Q: The target is single-stranded DNA-binding protein from Acinetobacter, possibly just one domain: MANLNRVTVMGVLGRDPETKQFPNGGSITTFSVATSEHWKDKTTGERKQATEWHRITTNNRLAEIASKYLKKGGKVYIEGSLRTRKWKDQSGSDREVTEIKADELQLL

The starting antibody Fv, numbered sequentially along each chain: VH: QVQLQESGPGLVAPSQSLSITCTVSGFSITNAKMNWVRQPPGKGLEWLGMILFDGSTSYNSALKSRLSISKDNSKSQVFLKMNSLHTDDTARYYCARLGATGFNYWGQGTTLTVSS VL: DIVLTQSPASLSASVGETVTITCRASGNVYGSLAWYQQKQGKSPQLLVYYAEYLEDGVPSRFSGSGSGTQYSLKINSLQPDDFGSYYCQHNYGFLVTFGGGTKLEIK

Predicted starting complex, target first:
């Protein structure tokens, strides 16, 4: 096995998805999914929580499905791969974001 | 090349238990949504249950008390167990993968007859 | 559990006719509905997913539509190969239900 790039997340949308149509007829829908972990601090006994926000991109048919059926507070299951997108912002600073390019989506 | 192959006992007496194995090649079951579906002779499709990537399960509520689905990711196998069989459980049993587009991979199924 | 009610349960039609099969859900499935064709002795074959999208290789004379609790499969200009059984299916919330099926027979 030469390579593997695979991600599975299941969680809740924090905002409604945003969709962009391209001039060539394709589309992209983006949204964020929260996952939470809970544990007990070994030293203090205190209950702790951490939330991770995952940026999801969907293309074409999957983008249409996401745009049509997902909304803030909705629960979703996602499979895809990690992708890092890089650019320079208006101030000239280097920016990058790691996203999950989804190839499967399941409403919950 | 994707292949799902069910194997089971063929004939079982009432009140006994069923065990069927689905052996998978061509994709990894680790992250797949694997399912069992049955079809009694001359009748429609009936979903039995699903096992998710983390081993959690979802079952047909009418059958939940008698069903257990498990898997072995390293052997690429999915297992169905059903207890307290009766003649109404006579059917063809399929394993299937639920993907983004629905049930897009099915086995050929294995026939179970429950008879004394 | 969401129940899917298909109608009609059986249907006779001639080659060249257009038929519509309906699937009514007991609760909203939010478009998480698929259609399958099953020929005798064979495993089901996916035709339509997410209510309206054709699986690759499915002829364009098949079409799906609907939202909420009401869904339809339409087959334009029936061909001999289209006779068999048809099932709707939802998978909302990691629960799956099949409709009771529709047998499509040659008249």
């Amino acid at each position: 096995m030469a390579n593997l790039n695979r991600v599975t997340v299941m969680g809740v949308l924090g905002r409604d998805p945003e969709t962009k149509q391209f001039p060539n007829g394709g589309s992209i829908t983006t949204f964020s999914v929260a996952t939470s972990e809970h544990w007990k601090d070994k030293t203090t006994g205190e209950r702790k929580q951490a939330t991770e926000w995952h940026r999801i991109t969907t293309n074409n048919r999957l983008a249409e499905i996401a745009s049509k059926y997902l909304k803030k507070g909705g629960k979703v299951y996602i499979e895809g791969s990690l992708r890092t997108r890089k650019w320079k912002d208006q101030s000239g600073s280097d920016r990058e974001v790691t996203e999950i390019k989804a190839d499967e989506l399941q409403l919950l | 090349q994707v292949q799902l192959q069910e194997s089971g006992p063929g004939l079982v007496a009432p009140s006994q238990s069923l065990s069927i194995t689905c052996t998978v090649s061509g994709f990894s079951i680790t992250n797949a949504k694997m399912n069992w579906v049955r079809q009694p002779p001359g009748k429609g499709l009936e979903w039995l249950g699903m096992i998710l990537f983390d081993g959690s399960t979802s079952y047909n509520s009418a059958l939940k008390s008698r069903l257990s689905i498990s898997k072995d990711n390293s052997k690429s196998q999915v297992f169905l167990k059903m207890n307290s069989l009766h003649t109404d459980d006579t059917a063809r049993y399929y394993c299937a993968r639920l993907g983004a587009t629905g049930f897009n991979y099915w086995g050929q199924g294995t026939t179970l007859t429950v008879s004394s | 559990d969401i129940v899917l009610t298909q109608s009609p349960a059986s249907l006779s039609a001639s080659v060249g006719e257009t038929v519509t099969i309906t699937c009514r859900a007991s609760g909203n499935v939010y478009g998480s509905l698929a259609w399958y064709q099953q020929k005798q002795g064979k495993s089901p074959q996916l035709l339509v997913y997410y209510a309206e999208y054709l699986e690759d290789g499915v002829p364009s004379r098949f079409s799906g539509s609907g939202s909420g609790t009401q869904y339809s499969l339409k087959i334009n200009s029936l061909q001999p190969d289209d006779f068999g059984s048809y099932y709707c299916q939802h998978n909302y919330g990691f629960l799956v239900t099949f409709g009771g099926g529709t047998k499509l027979e040659i008249k």

Where do they meet?

A: All structures and binding effects here come from computation, not experiment. The target site spans a helical stretch (R61 to Y69), strand residues including M10, Y77 and E79, and the C-terminal segment, D103 to L108. I mark antibody residues heavy or light; unmarked ones are the target's.

Q: What does heavy N31S do?

A: Predicted binding is about level with the starting design, our reference. In CDR-H1, asparagine only grazes R6, Y77 and E79, and serine still brushes the latter two.

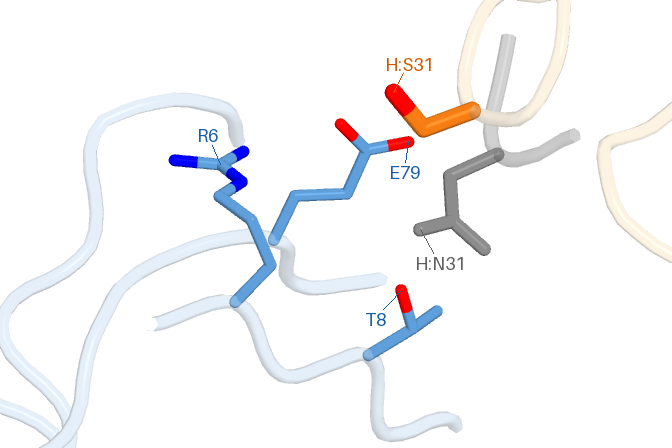
Heavy N31S near target R6, T8 and E79, with the old side chain gray, the new orange and target residues blue. Each close-up shows one of several predicted models, with close polar atoms joined by dashes; the description keeps to bonds found in a majority of the models.

Q: And light Y53R?

A: It is predicted to bind much more weakly. This CDR-L2 tyrosine hydrogen-bonds to E64 and lies against I65, whereas the arginine variant cannot be placed reliably. Arginine could pair with E64, but may miss the ring's packing and repel R61.

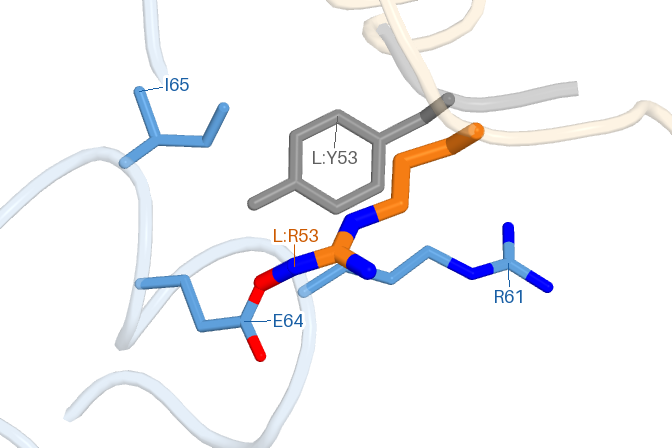
Light Y53R near target R61, E64 and I65.

Q: What about heavy K33P and G99L with light G93L?

A: The modelled interaction gets far weaker. Originally, heavy K33 forms a salt bridge with E104, heavy G99 skims it, and light G93 makes a backbone hydrogen bond with L107. The variant's position is uncertain, and no mutation can be singled out.

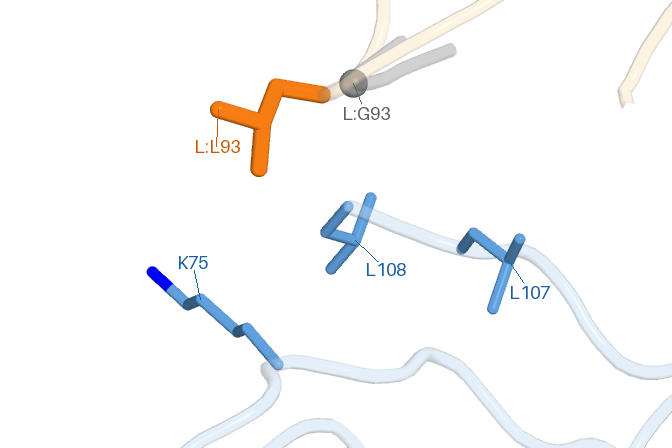
Light G93L, laid onto the earlier pose, near target K75, L107 and L108.

Q: Suppose we combine light Y50F, Y53Q and G93Y?

A: That is predicted to be very damaging, with no dependable binding arrangement. Phenylalanine lacks the hydroxyl that probably links light Y50 to the L105 backbone, glutamine removes a ring from I65, and tyrosine adds bulk beside L107. Any could contribute.

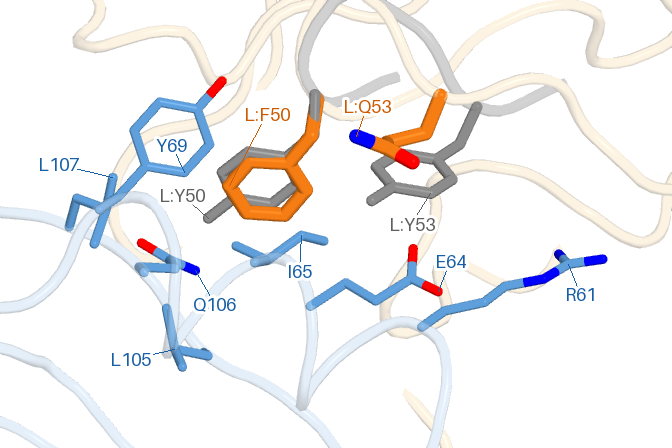
Light Y50F and Y53Q near target R61, E64, I65, Y69 and L105 to L107.

Q: Light G93N alone?

A: A weaker binder is expected, and its placement is unclear. Glycine's backbone bond with L107 may require a close approach or a conformation that side chains hinder.

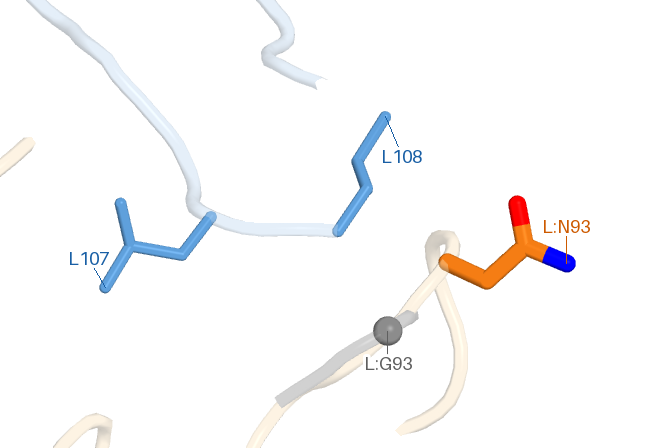
Light G93N near target L107 and L108.

Q: Next door in CDR-L3, light Y92G?

A: It is predicted to be tolerated, with no clear gain, so the reference stays. Tyrosine rests on L107 and L108 and hydrogen-bonds to the L108 backbone; glycine hardly reaches L108. The antibody shifts, losing contacts with T8 and Q106, while heavy K33 gains a salt bridge with E79 and heavy F53 meets R6, perhaps compensating.

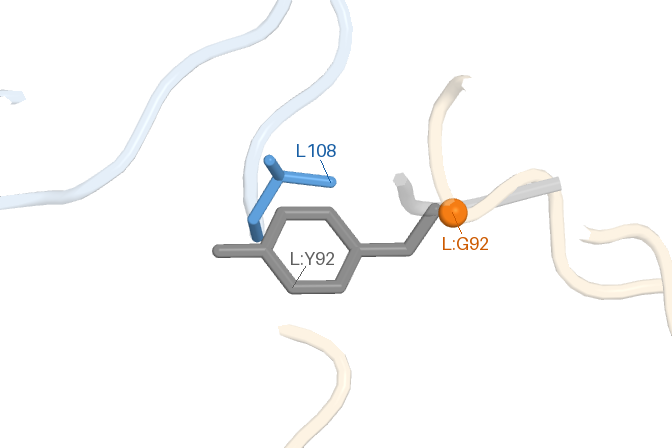
Light Y92G near target L108, with the old binder laid onto the new pose.

Q: How do heavy A32R, K33P and G99R fare?

A: Together they are predicted to bind more tightly, and become the reference. Alanine had no steady contact, but heavy R32 forms salt bridges with E79 and E104, despite positive R6 nearby. Heavy P33 trades lysine's E104 bridge for packing against Y77. Heavy R99 lies along E104 and pairs with its charge, while heavy A100 loses that contact. Matching this acidic patch plausibly helps, though the credit is shared.

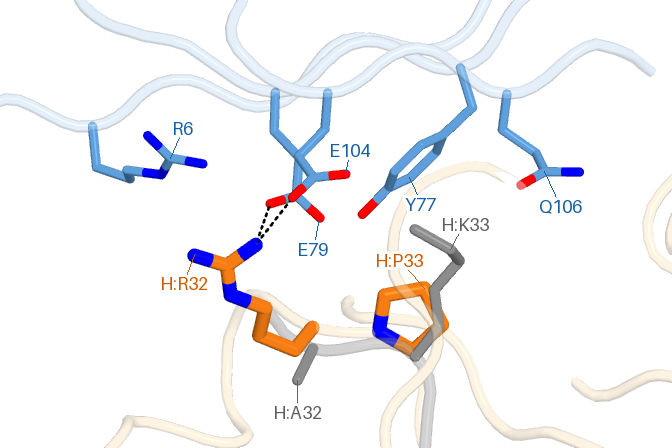
Heavy K33P and A32R near target R6, Y77, E79, E104 and Q106.

Q: Now light G31R, Y50H and L54E?

A: The modelled interaction becomes much weaker, and the complex is poorly defined. In the reference, light G31 grazes Y69, light Y50 contacts I65, L107 and the L105 backbone, and light L54's backbone bonds to R61. Histidine may cover that greasy surface poorly, but it is not isolated here.

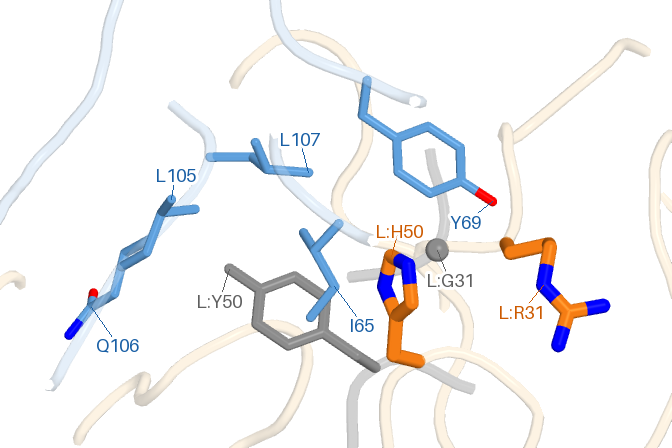
Light Y50H and G31R near target I65, Y69 and L105 to L107.

Q: What happens with heavy G102K?

A: It is expected to be a stronger binder and is carried forward. Neither residue steadily touches the target. However, heavy R99 gains a salt bridge and a hydrogen bond with D103, and heavy T101's backbone bonds to E104, suggesting an indirect effect on CDR-H3's shape.

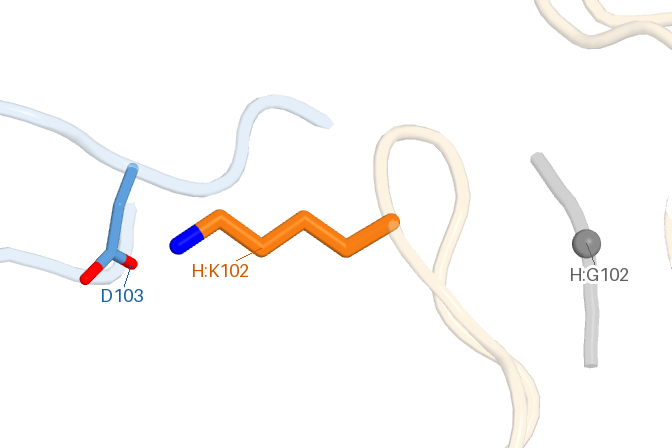
Heavy G102K near target D103, with the old binder laid onto the new pose.

Q: And light G93L by itself?

A: This step is predicted to weaken binding. Leucine gains contact with L108 but gives up the backbone bond with L107, and light N91 and F94 lose Q106. The extra bulk seems to unseat the loop.

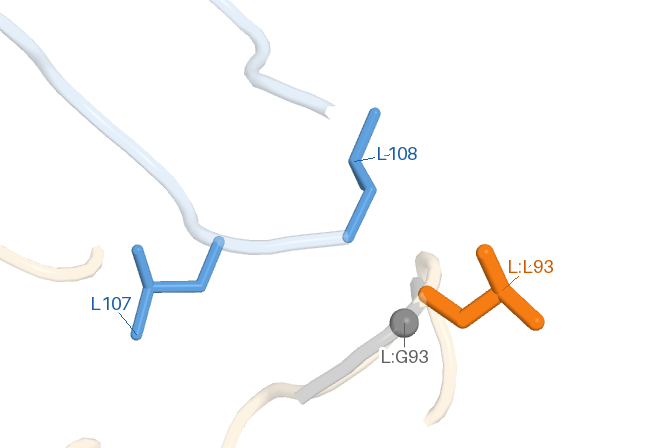
Light G93L near target L107 and L108.

Q: Heavy F53V and K102Y with light D56L?

A: A far weaker binder is expected. In CDR-H2, phenylalanine covers M10 and Y77, while the shorter valine meets T8 instead. Heavy 102 still makes no steady contact, and light 56 loses its faint touch on R61. Heavy R97's bridge to E79 and heavy R99's bonds to D103 also disappear, so lost packing and lost charge pairing may both matter.

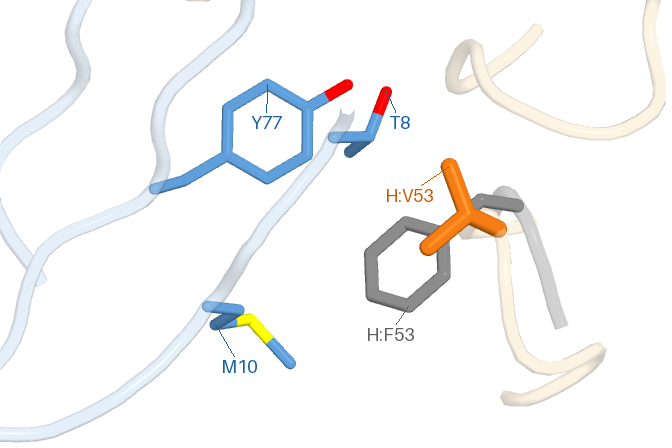
Heavy F53V near target T8, M10 and Y77.

Q: What of heavy N31T with light G31K and F94V?

A: The set is predicted to be severely damaging, leaving no trustworthy pose. Heavy N31 and light G31 had only glancing contacts, but light F94 nestles among M10, Y77, Q106 and L108. Shrinking it is a plausible cause, though unproven.

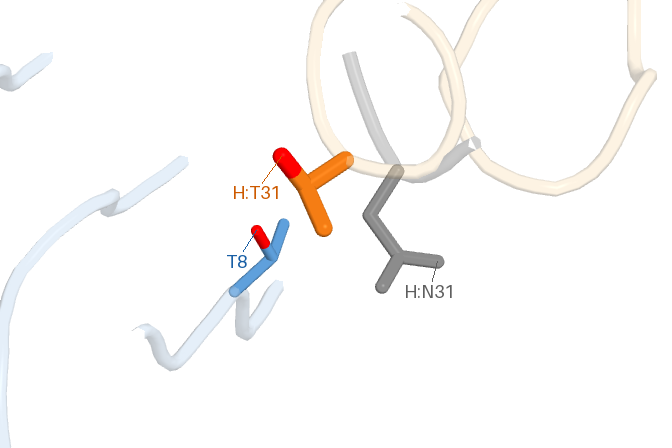
Heavy N31T near target T8.

Q: Heavy R32S and R97N, plus light F94Y?

A: The modelled interaction gets weaker. Both arginines had salt bridges with E79, which their neutral replacements cannot make. Tyrosine at light 94 keeps M10 and L108 but loses Y77 and Q106, and nearby CDR-L3 contacts loosen. These effects cannot be separated.

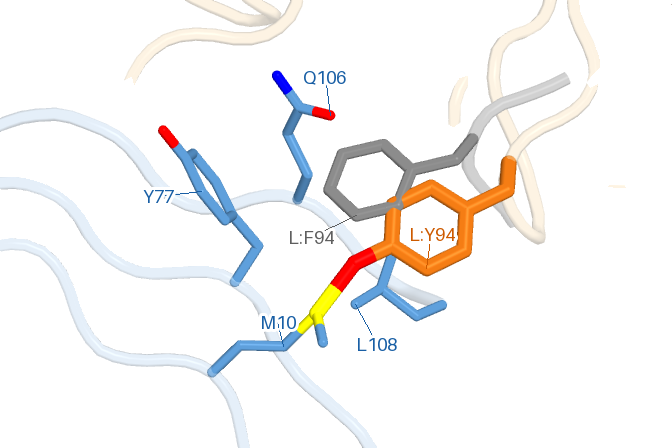
Light F94Y near target M10, Y77, Q106 and L108.

Q: What does heavy F103E do?

A: It is predicted to be advantageous and joins the reference. The contacts do not explain why: neither side chain at this CDR-H3 position steadily reaches the target, and light N91 loses its backbone bond to Q106.

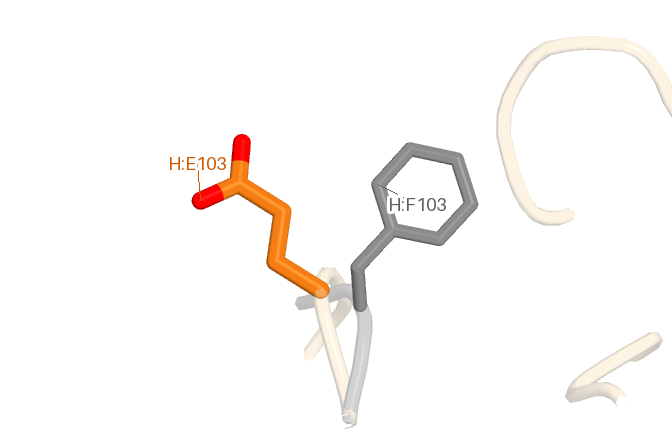
Heavy F103E, with no target residue close enough to draw.

Q: And heavy R32K?

A: Predicted binding is essentially unchanged, so arginine stays. Lysine remains near positive R6 but loses the packing against it and the E79 salt bridge. That bridge appears dispensable here, perhaps because heavy R97 also pairs with E79.

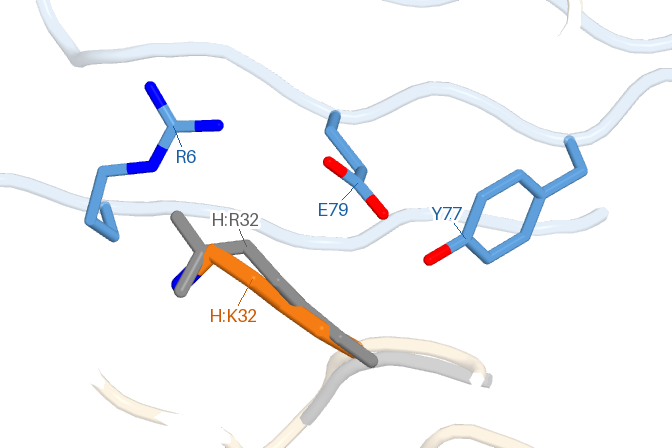
Heavy R32K near target R6, Y77 and E79.

Q: Heavy A100P with light N91W and G93V?

A: This variant is predicted to bind far more weakly. Proline contacts E104 and Q106, but loses alanine's backbone bond to E104, consistent with its missing amide hydrogen. Tryptophan reaches Q106, where asparagine only brushed L107. Valine exchanges the L107 bond for contacts with Y77, Q106 and L108. Meanwhile heavy N31 and P33 lose Y77, and heavy T101 loses its backbone bond to E104. The new packing apparently cannot offset these losses.

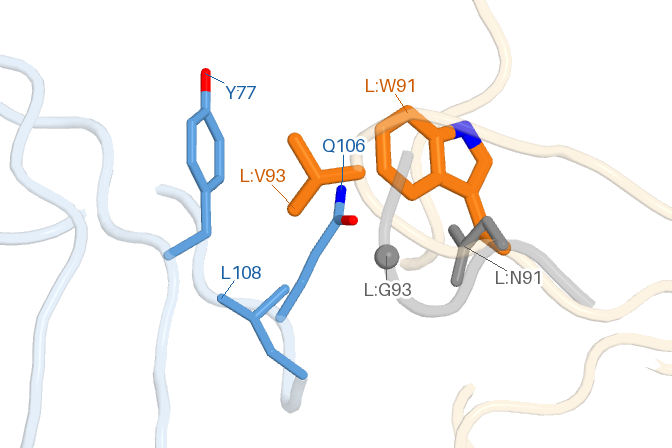
Light G93V and N91W near target Y77, Q106 and L108, with the old binder laid onto the new pose.

Q: What about light Y50V?

A: The modelled interaction weakens sharply. Valine keeps I65 and Y69 but loses L107 and the hydrogen bond to the L105 backbone, even though heavy T101 picks up a bond there. Tyrosine's reach and hydroxyl seem to link the helix to the C-terminal strand.

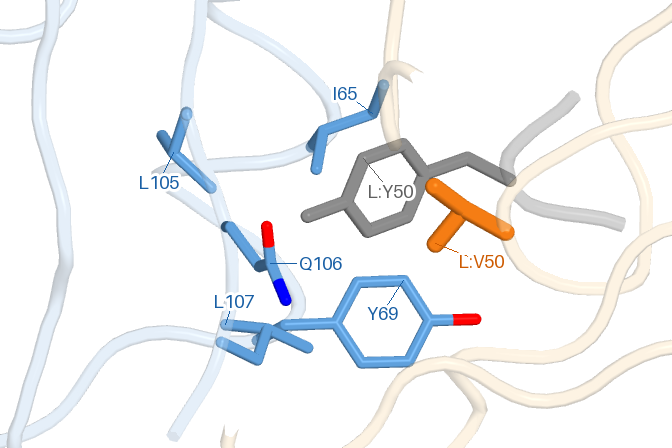
Light Y50V near target I65, Y69 and L105 to L107.

Q: Which design comes out best?

A: The one carrying heavy A32R, K33P, G99R, G102K and F103E, with its light chain unchanged. It is predicted to bind much more tightly than the start, with a confidently modelled interface.

Its sequence: VH: QVQLQESGPGLVAPSQSLSITCTVSGFSITNRPMNWVRQPPGKGLEWLGMILFDGSTSYNSALKSRLSISKDNSKSQVFLKMNSLHTDDTARYYCARLRATKENYWGQGTTLTVSS VL: DIVLTQSPASLSASVGETVTITCRASGNVYGSLAWYQQKQGKSPQLLVYYAEYLEDGVPSRFSGSGSGTQYSLKINSLQPDDFGSYYCQHNYGFLVTFGGGTKLEIK

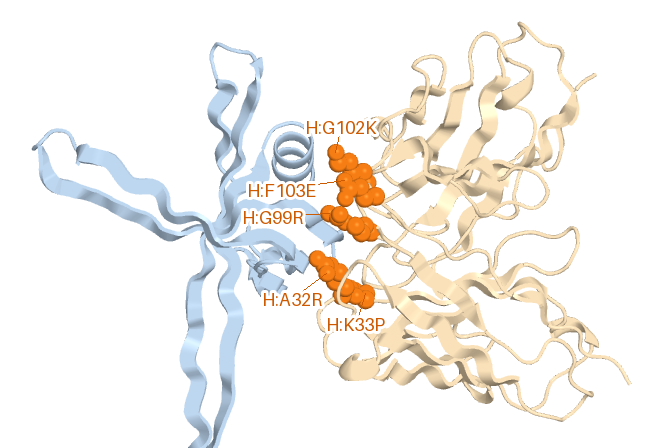
The final complex, with target pale blue, binder pale orange and changed side chains as orange spheres.

Q: So what does this target want?

A: The predictions favor tyrosines at light 50 and 53, combining packing against the helix with hydrogen bonds, and glycine at light 93 beside the L107 backbone. Positive side chains at heavy 97 and 99 suit acidic E79, D103 and E104, while heavy 32 accepts arginine or lysine. Phenylalanines at heavy 53 and light 94 cover M10 and Y77, and heavy P33 adds packing, though these were only changed in combinations. Heavy K102 and E103 are favored without direct contact, and heavy 31 and light 92 show some latitude.

The predictions argue against side chains at light 93, replacing those two tyrosines, and adding bulk at the expense of backbone hydrogen bonds to the target's C-terminal strand.